# An antibody against the UPF0102 protein SAMN05421505_105237

The binder covers a helix, the long loop that follows it and a few neighboring residues of the UPF0102 protein SAMN05421505_105237 from Streptosporangiales. All structures and effects here are model predictions, plausible but untested by experiment.

Target sequence: MAAKDVLGRDGEQVAVDYLVSNGMQILDRNWRCRYGEIDVVALDRGSLVVVEVKTRSGRTHGTAFESVTPAKVARLRALAAKWAYARRLKGGVGGRTAFDAIRVDVVALERVANTYSLRHERGVA

Starting antibody Fv: VH: EVQLVQSGAEVKKPGSSVKVSCKASGGSFSFSIFSWVRQAPGQGLEWMGGIMPIVGEENYAQKFQGRVTITADESTSTAYMELSSLRSEDTAVYYCARLNIQLPLSNRPSWGQGTLVTVSS VL: NFMLTQPHSVSESPGKTVTISCTRSSGSIGQHSVYWYQQRPGSAPTTVIYRDDNRPSGVPDRFSGSIDSSSNSASLTISGLKTEDEADYYCQSFANFDDFVVFGGGTKLTVL

A model of the two together, with the target as the first chain:
Amino acid sequence: MAAKDVLGRDGEQVAVDYLVSNGMQILDRNWRCRYGEIDVVALDRGSLVVVEVKTRSGRTHGTAFESVTPAKVARLRALAAKWAYARRLKGGVGGRTAFDAIRVDVVALERVANTYSLRHERGVA
Amino acid sequence: EVQLVQSGAEVKKPGSSVKVSCKASGGSFSFSIFSWVRQAPGQGLEWMGGIMPIVGEENYAQKFQGRVTITADESTSTAYMELSSLRSEDTAVYYCARLNIQLPLSNRPSWGQGTLVTVSS
Amino acid sequence: NFMLTQPHSVSESPGKTVTISCTRSSGSIGQHSVYWYQQRPGSAPTTVIYRDDNRPSGVPDRFSGSIDSSSNSASLTISGLKTEDEADYYCQSFANFDDFVVFGGGTKLTVL
Repeated sequence: MAAKDVLGRDGEQVAVDYLVSNGMQILDRNWRCRYGEIDVVALDRGSLVVVEVKTRSGRTHGTAFESVTPAKVARLRALAAKWAYARRLKGGVGGRTAFDAIRVDVVALERVANTYSLRHERGVA
Repeated sequence: EVQLVQSGAEVKKPGSSVKVSCKASGGSFSFSIFSWVRQAPGQGLEWMGGIMPIVGEENYAQKFQGRVTITADESTSTAYMELSSLRSEDTAVYYCARLNIQLPLSNRPSWGQGTLVTVSS
Repeated sequence: NFMLTQPHSVSESPGKTVTISCTRSSGSIGQHSVYWYQQRPGSAPTTVIYRDDNRPSGVPDRFSGSIDSSSNSASLTISGLKTEDEADYYCQSFANFDDFVVFGGGTKLTVL
């Protein structure tokens, strides 16, 4: 049935599909360096966007998505700059992409039955 | 990336320190990588270290670790390199170089004019 | 750490072609970008090739860069040599997740 097909979908893929449907271009996924990792790198109207994807199965009582701390935001911005530097040095799709700002977004996914409830926070502080 | 203008030539005594400035005009200062490269008379280019101002992260060549400090001041769009415990073999032209990470068309380093530092007793 | 080895000098006649090699002592040349710089006496270096084989705007198309994985080397080729090409040429590459920069020893090109 259709429910089984929905159960097979990766939460990160759901986030990516959402971002693309909202006009964002995906530049990279699951990028790592010695300082950490980035779930999704995207371009949104001239901004280089680092997207943190958070996924939970079910939500009952007292459990909410953690806010992204100022320290985490700063670290994600640094990782974005390092990603851009690496792509400038090595070329590829992201190496030819201009941007004028770096932004950090969060896509929070909560698994509800056979689907996801999705919240997109643009430019978290 | 339009221009990098470095501070003027300096004459220093052994054991002292020198701080060379590199003022960037044009482009985004924050989204740049600044490198410091020196060249002793008749010698090749030698990388000393660099900084990415948006991150505030410095990397130094092993040879200079402990003697060099590289900093950036976003308010003045100026990068600095300070070399301490100067010796006569530190006599060289010191260059800054810049790579802008925002623009693919600016994906080449540009170079400052160089700063001659002479260390003599 | 690694070294980039260049010939100390090369020479060739106007109109001919010269190739300057840049051999990496350890690690793969193909895993890190190679840059080439031209430096005339008394002047700051200028970039003639970035990311292996790209020419900046304003650099003549007779300058080209290439990578040879089998010899673990990069090459700068200058065709149609002109007397103004006489300069020192340096290659540059990277180590340690591209955090560290290494220059080749430099090559003096003489155009006779």

Numbering is sequential along each chain. Each variant is made from the best design so far, called the reference, and compared with it.

## The heavy chain and the target helix

The first variant makes four heavy substitutions: E to F at position 57, L to K at 99, I to Q at 101 and Q to V at 102. It ranks far lower, with no reliable pose. In the reference, heavy E57 forms a salt bridge with target K82, heavy L99 and I101 lie against target Y85, and heavy Q102 hydrogen-bonds to the target backbone. Losing the charge pair and placing polar groups on a nonpolar surface could both hurt.

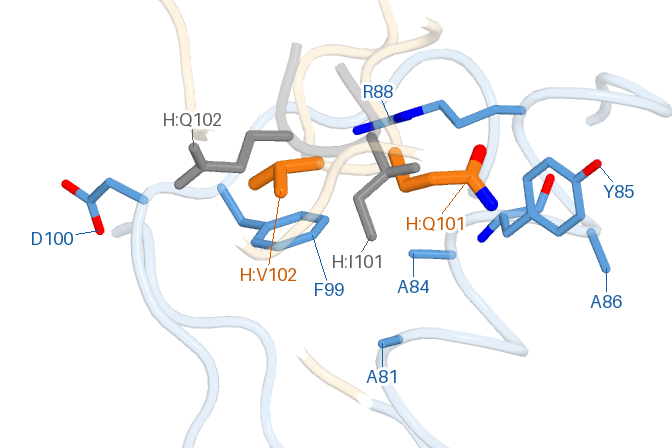
Heavy Q to V at 102 and I to Q at 101 are overlaid on the reference pose near target Y85, R88 and F99, with old side chains gray, new ones orange and target residues blue. In every panel, a dashed line is a polar contact in that particular model; some don't hold up in repeat predictions, and the text doesn't count them.

Heavy M to L at position 52 with I to W at 101 is disfavored by the calculation. Both original residues touch target A81 and Y85. Tryptophan may be too bulky here, but the pose is uncertain and neither substitution is isolated.

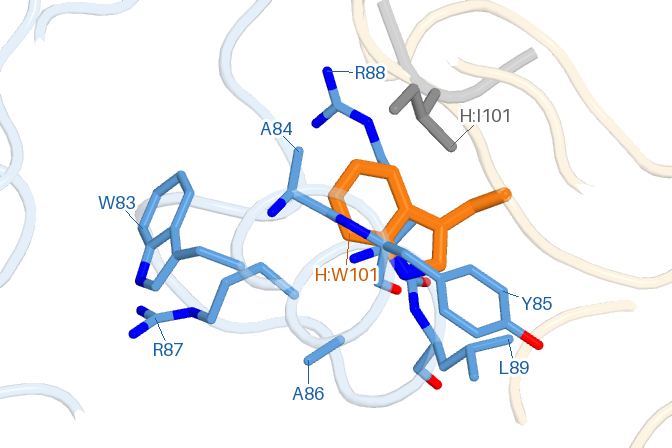
Heavy I to W at 101 is overlaid on the reference pose near target A84, Y85 and R88.

## Both chains along the target loop

The next variant combines heavy I to V at position 33 and L to F at 103 with light H to N at 32 and S to A at 33. It is expected to enhance affinity and becomes the reference. Heavy V33 keeps the contact with target Y85, while heavy F103 rests on target F99 and D100, where leucine only grazed the loop. Light N32 gains a hydrogen bond to the backbone of target L89, and light A33 bonds to that residue backbone to backbone. Fuller packing and the added bond may share the credit.

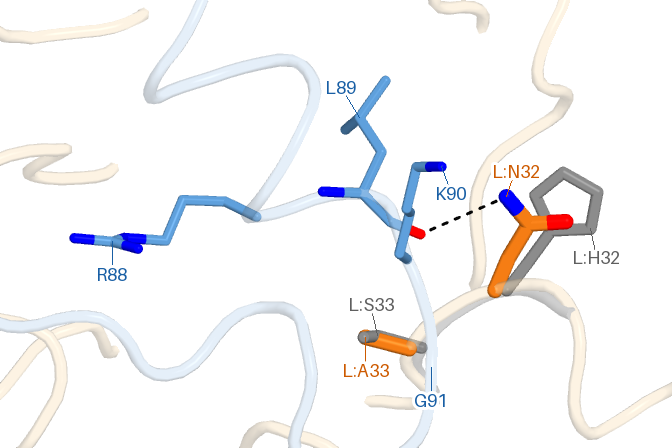
Light S to A at 33 and H to N at 32 appear near target L89 and K90, with the old binder overlaid on the new pose.

Light R to Y at position 51 leaves the ranking about the same. Arginine hydrogen-bonds to the backbone of target R88, K90 and G92. Tyrosine bonds to that of K90 and G95 and lies against R88 and R96, apparently an even trade. Arginine stays.

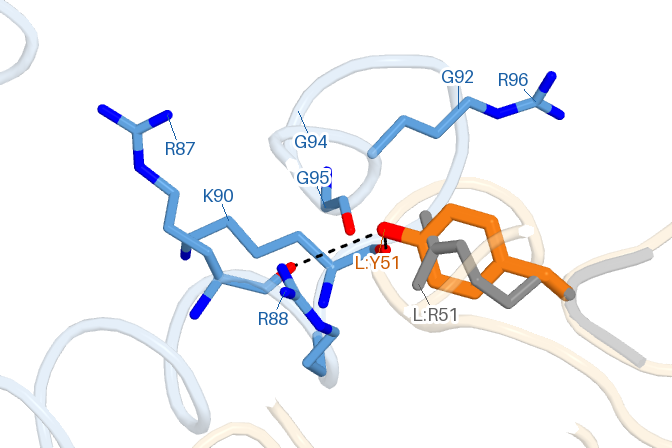
Light R to Y at 51 is shown with target R88, K90, G95 and R96.

For light R to K at position 51 with N to F at 54, the predicted effect is strongly negative. No dependable pose emerges. Lysine keeps the charge but may not reproduce arginine's spread of hydrogen bonds, and phenylalanine adds bulk where light N54 only brushes target R96.

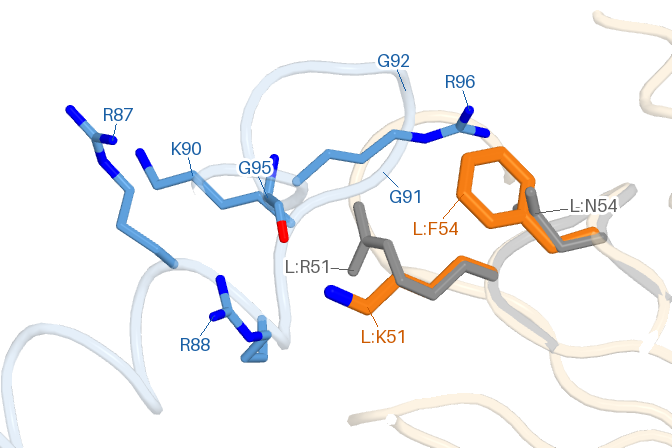
Light R to K at 51 and N to F at 54 are overlaid on the reference pose near target R88, K90 and R96.

## Heavy CDR3 and its neighbors

Heavy I to Q at position 101 with P to W at 104 ranks far lower. In the reference, the isoleucine covers target A81 and Y85, and the proline nestles against target R88 and R96 through A98. The variant cannot be placed reliably, but added polarity at the helix or loss of the compact, rigid proline could be responsible.

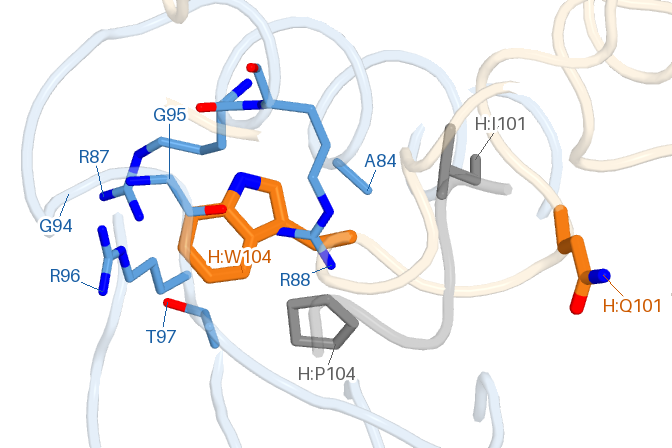
Heavy P to W at 104 and I to Q at 101 are overlaid on the reference pose near target A84, R88 and R96.

Heavy F to H at position 31 with I to F at 101 is expected to reduce affinity greatly. Its pose is also unresolved. Histidine is more polar than heavy F31, which touches target A81 and I102, and a ring at heavy position 101 may crowd the helix.

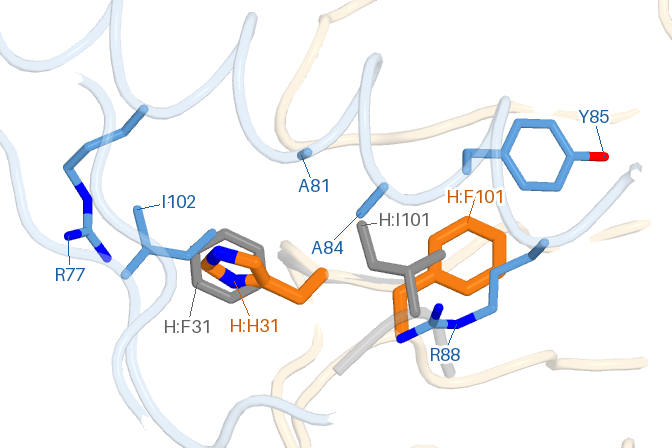
Heavy I to F at 101 and F to H at 31 are overlaid on the reference pose near target A81, Y85 and I102.

Pairing heavy F to D at position 103 with light F to Y at 94 has a roughly neutral predicted effect, and neither is kept. Aspartate gives up the packing on target F99 and D100, while tyrosine preserves contact with target L89. Unless the tyrosine compensates, the heavy F103 ring seems dispensable in this reference.

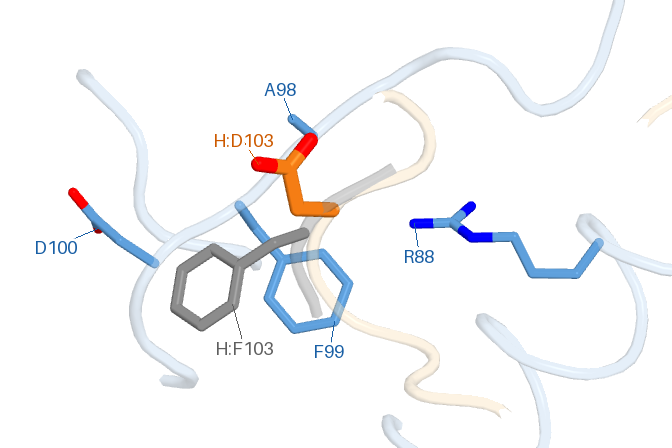
Heavy F to D at 103 is shown with target R88, A98, F99 and D100.

Heavy Q to L at position 102, made alone, ranks higher and enters the reference. Glutamine touches target F99 and shares a backbone hydrogen bond with it. Leucine reaches across target F99, A101 and I102, suggesting that this nonpolar patch rewards a hydrophobic partner.

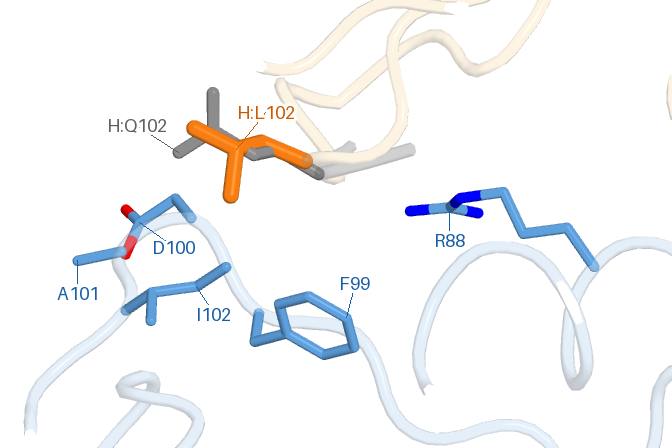
Heavy Q to L at 102 is shown with target F99, A101 and I102.

With heavy L to G at position 102 and F to D at 103, the predicted effect is negative. Glycine offers only a backbone bond to target F99, aspartate scarcely reaches target R88, and the pose shifts. Since aspartate was tolerated earlier, losing leucine is the likelier cause, although the background differs.

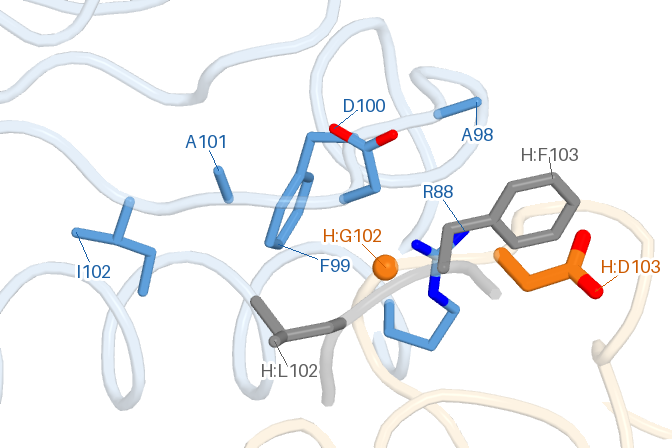
Heavy L to G at 102 and F to D at 103 appear with target R88, F99 and I102.

Heavy I to V at position 101 leaves predicted affinity essentially unchanged and is not adopted. Valine retains the contacts with target A81 and A84 and the backbone bond to R88, and also touches Y85. A slightly smaller branched side chain appears sufficient.

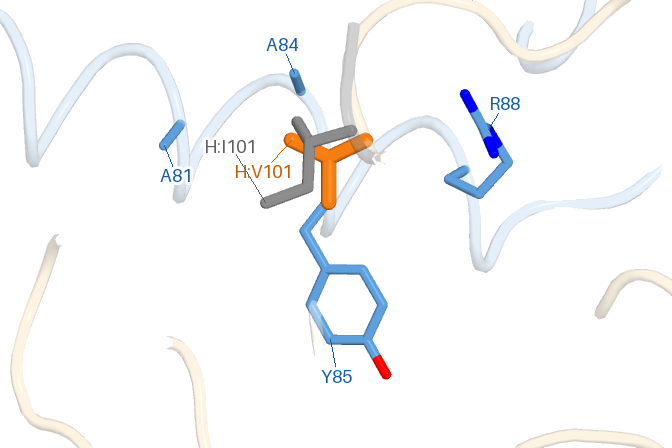
Heavy I to V at 101 is shown with target A81, A84, Y85 and R88.

## The flanks of the helix and loop

Heavy N to S at position 107 with light N to E at 32 is strongly disfavored by the calculation. Serine largely loses asparagine's contact with target R88. Glutamate loses the bond to the backbone of target L89, plausibly because its carboxylate cannot donate a hydrogen bond as an amide can. The salt bridge from heavy E57 to target R34 also disappears.

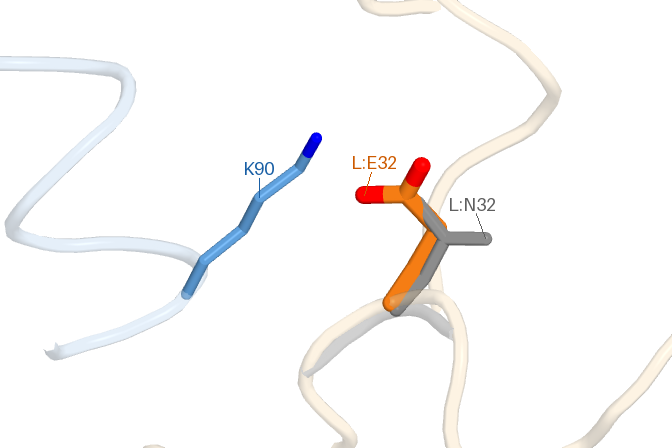
Light N to E at 32 appears near target K90, with the old binder overlaid on the new pose.

Heavy M to L at position 52 with light D to E at 99 is expected to enhance affinity, and both are carried forward. Methionine touches target A81, K82 and Y85, whereas leucine touches only A81. Glutamate, like aspartate, forms a salt bridge with target K82 and lies against Y85 and L89. Elsewhere, heavy E57 gains packing on target K82 and light R51 bonds to the backbone of target G95, but other contacts are lost, so the gain has no clear explanation.

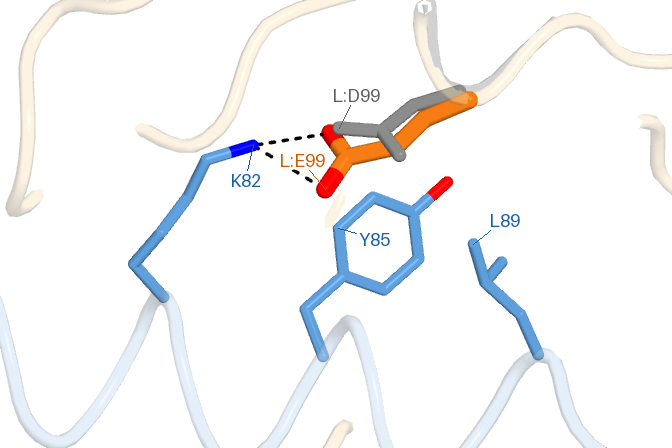
Light D to E at 99 is shown with target K82, Y85 and L89.

Heavy L to K at position 105 with light Q to S at 31 ranks about level with the reference, which stays. Lysine loses leucine's contact with target D100. Light position 31 bonds to target G91 through its backbone in both designs, which may explain why serine can stand in.

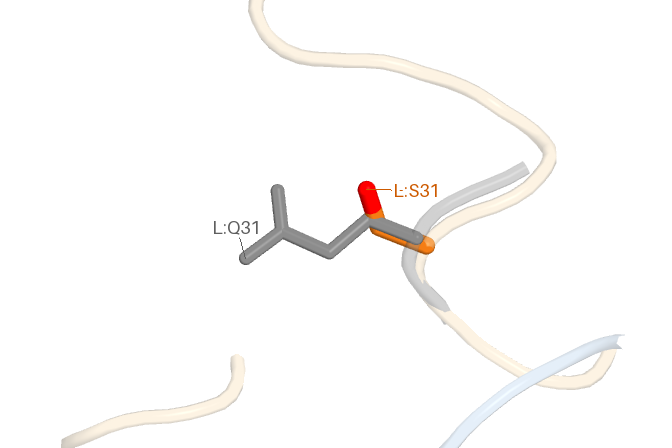
Light Q to S at 31 is shown with no target residue close enough to draw.

Another variant joins heavy V to L at position 55 with light N to L at 32, D to S at 53 and F to Y at 94. It ranks lower. Heavy L55 adds contact with target K82, and light Y94 stays on target L89. However, light L32 loses the hydrogen bond to the backbone of target L89, and light S53 loses the salt bridge with target R96. These polar losses may outweigh the extra packing.

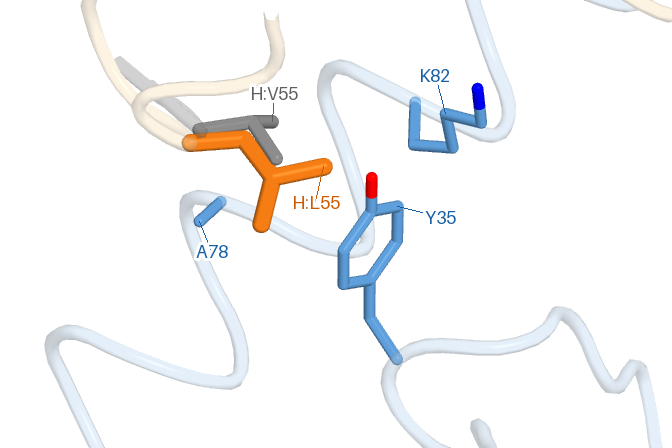
Heavy V to L at 55 is shown with target Y35, A78 and K82.

## Around target Y85 and L89

Heavy I to Y at position 101 is expected to reduce affinity. The backbone bond to target R88 survives, but this residue's packing on A81, A84 and Y85 is lost and the binder shifts. This single substitution supports the inference from the tryptophan and phenylalanine variants that rings fit poorly here.

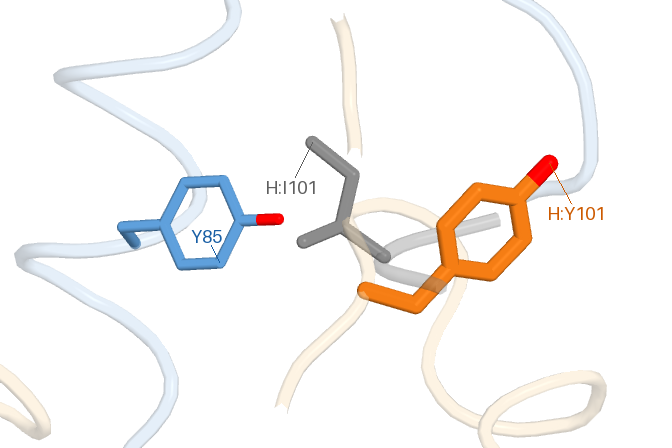
Heavy I to Y at 101 appears near target Y85, with the old binder overlaid on the new pose.

For heavy V to D at position 33 with light F to I at 94, the predicted effect is strongly negative. The original residues touch target Y85 and L89, respectively. Burying a charge or removing the ring could be costly, though the variant yields no trustworthy pose.

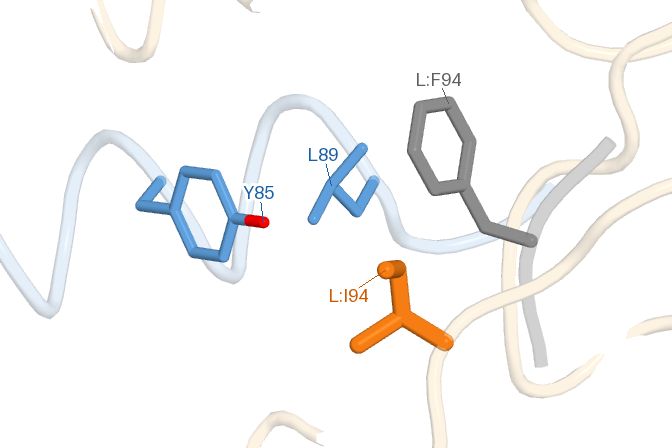
Light F to I at 94 is shown with target Y85 and L89.

## The whole interface

The best design carries heavy V33, L52, L102 and F103 with light N32, A33 and E99. It ranks far higher than the start, and its interface is predicted with moderate confidence.

Final sequence: VH: EVQLVQSGAEVKKPGSSVKVSCKASGGSFSFSVFSWVRQAPGQGLEWMGGILPIVGEENYAQKFQGRVTITADESTSTAYMELSSLRSEDTAVYYCARLNILFPLSNRPSWGQGTLVTVSS VL: NFMLTQPHSVSESPGKTVTISCTRSSGSIGQNAVYWYQQRPGSAPTTVIYRDDNRPSGVPDRFSGSIDSSSNSASLTISGLKTEDEADYYCQSFANFDEFVVFGGGTKLTVL

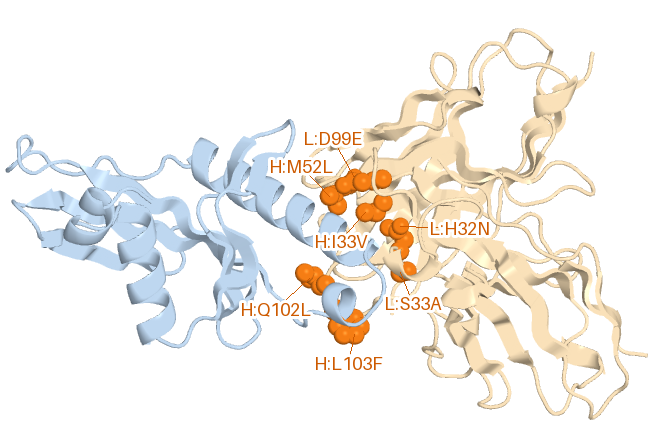
The final complex shows the target in pale blue, the binder in pale orange and side chains that differ from the start as orange spheres.

The predictions favor a hydrophobic center: isoleucine or valine at heavy position 101 against target A81, A84 and Y85, and leucine at heavy 102 against target F99 and I102. Heavy F31, V33 and L52 extend this surface, and an aromatic ring at light 94 covers target L89.

Around that center, they favor hydrogen-bond donors at light 32 and 51 for the target loop's backbone, and acidic residues at heavy 57, light 99 and light 53 facing target R34, K82 and R96. Most of these preferences rest on combined substitutions and are less certain. The calculations argue against aromatic or polar residues at heavy 101 and, more tentatively, against glycine at heavy 102, a charge at heavy 33 and bulk at heavy 104.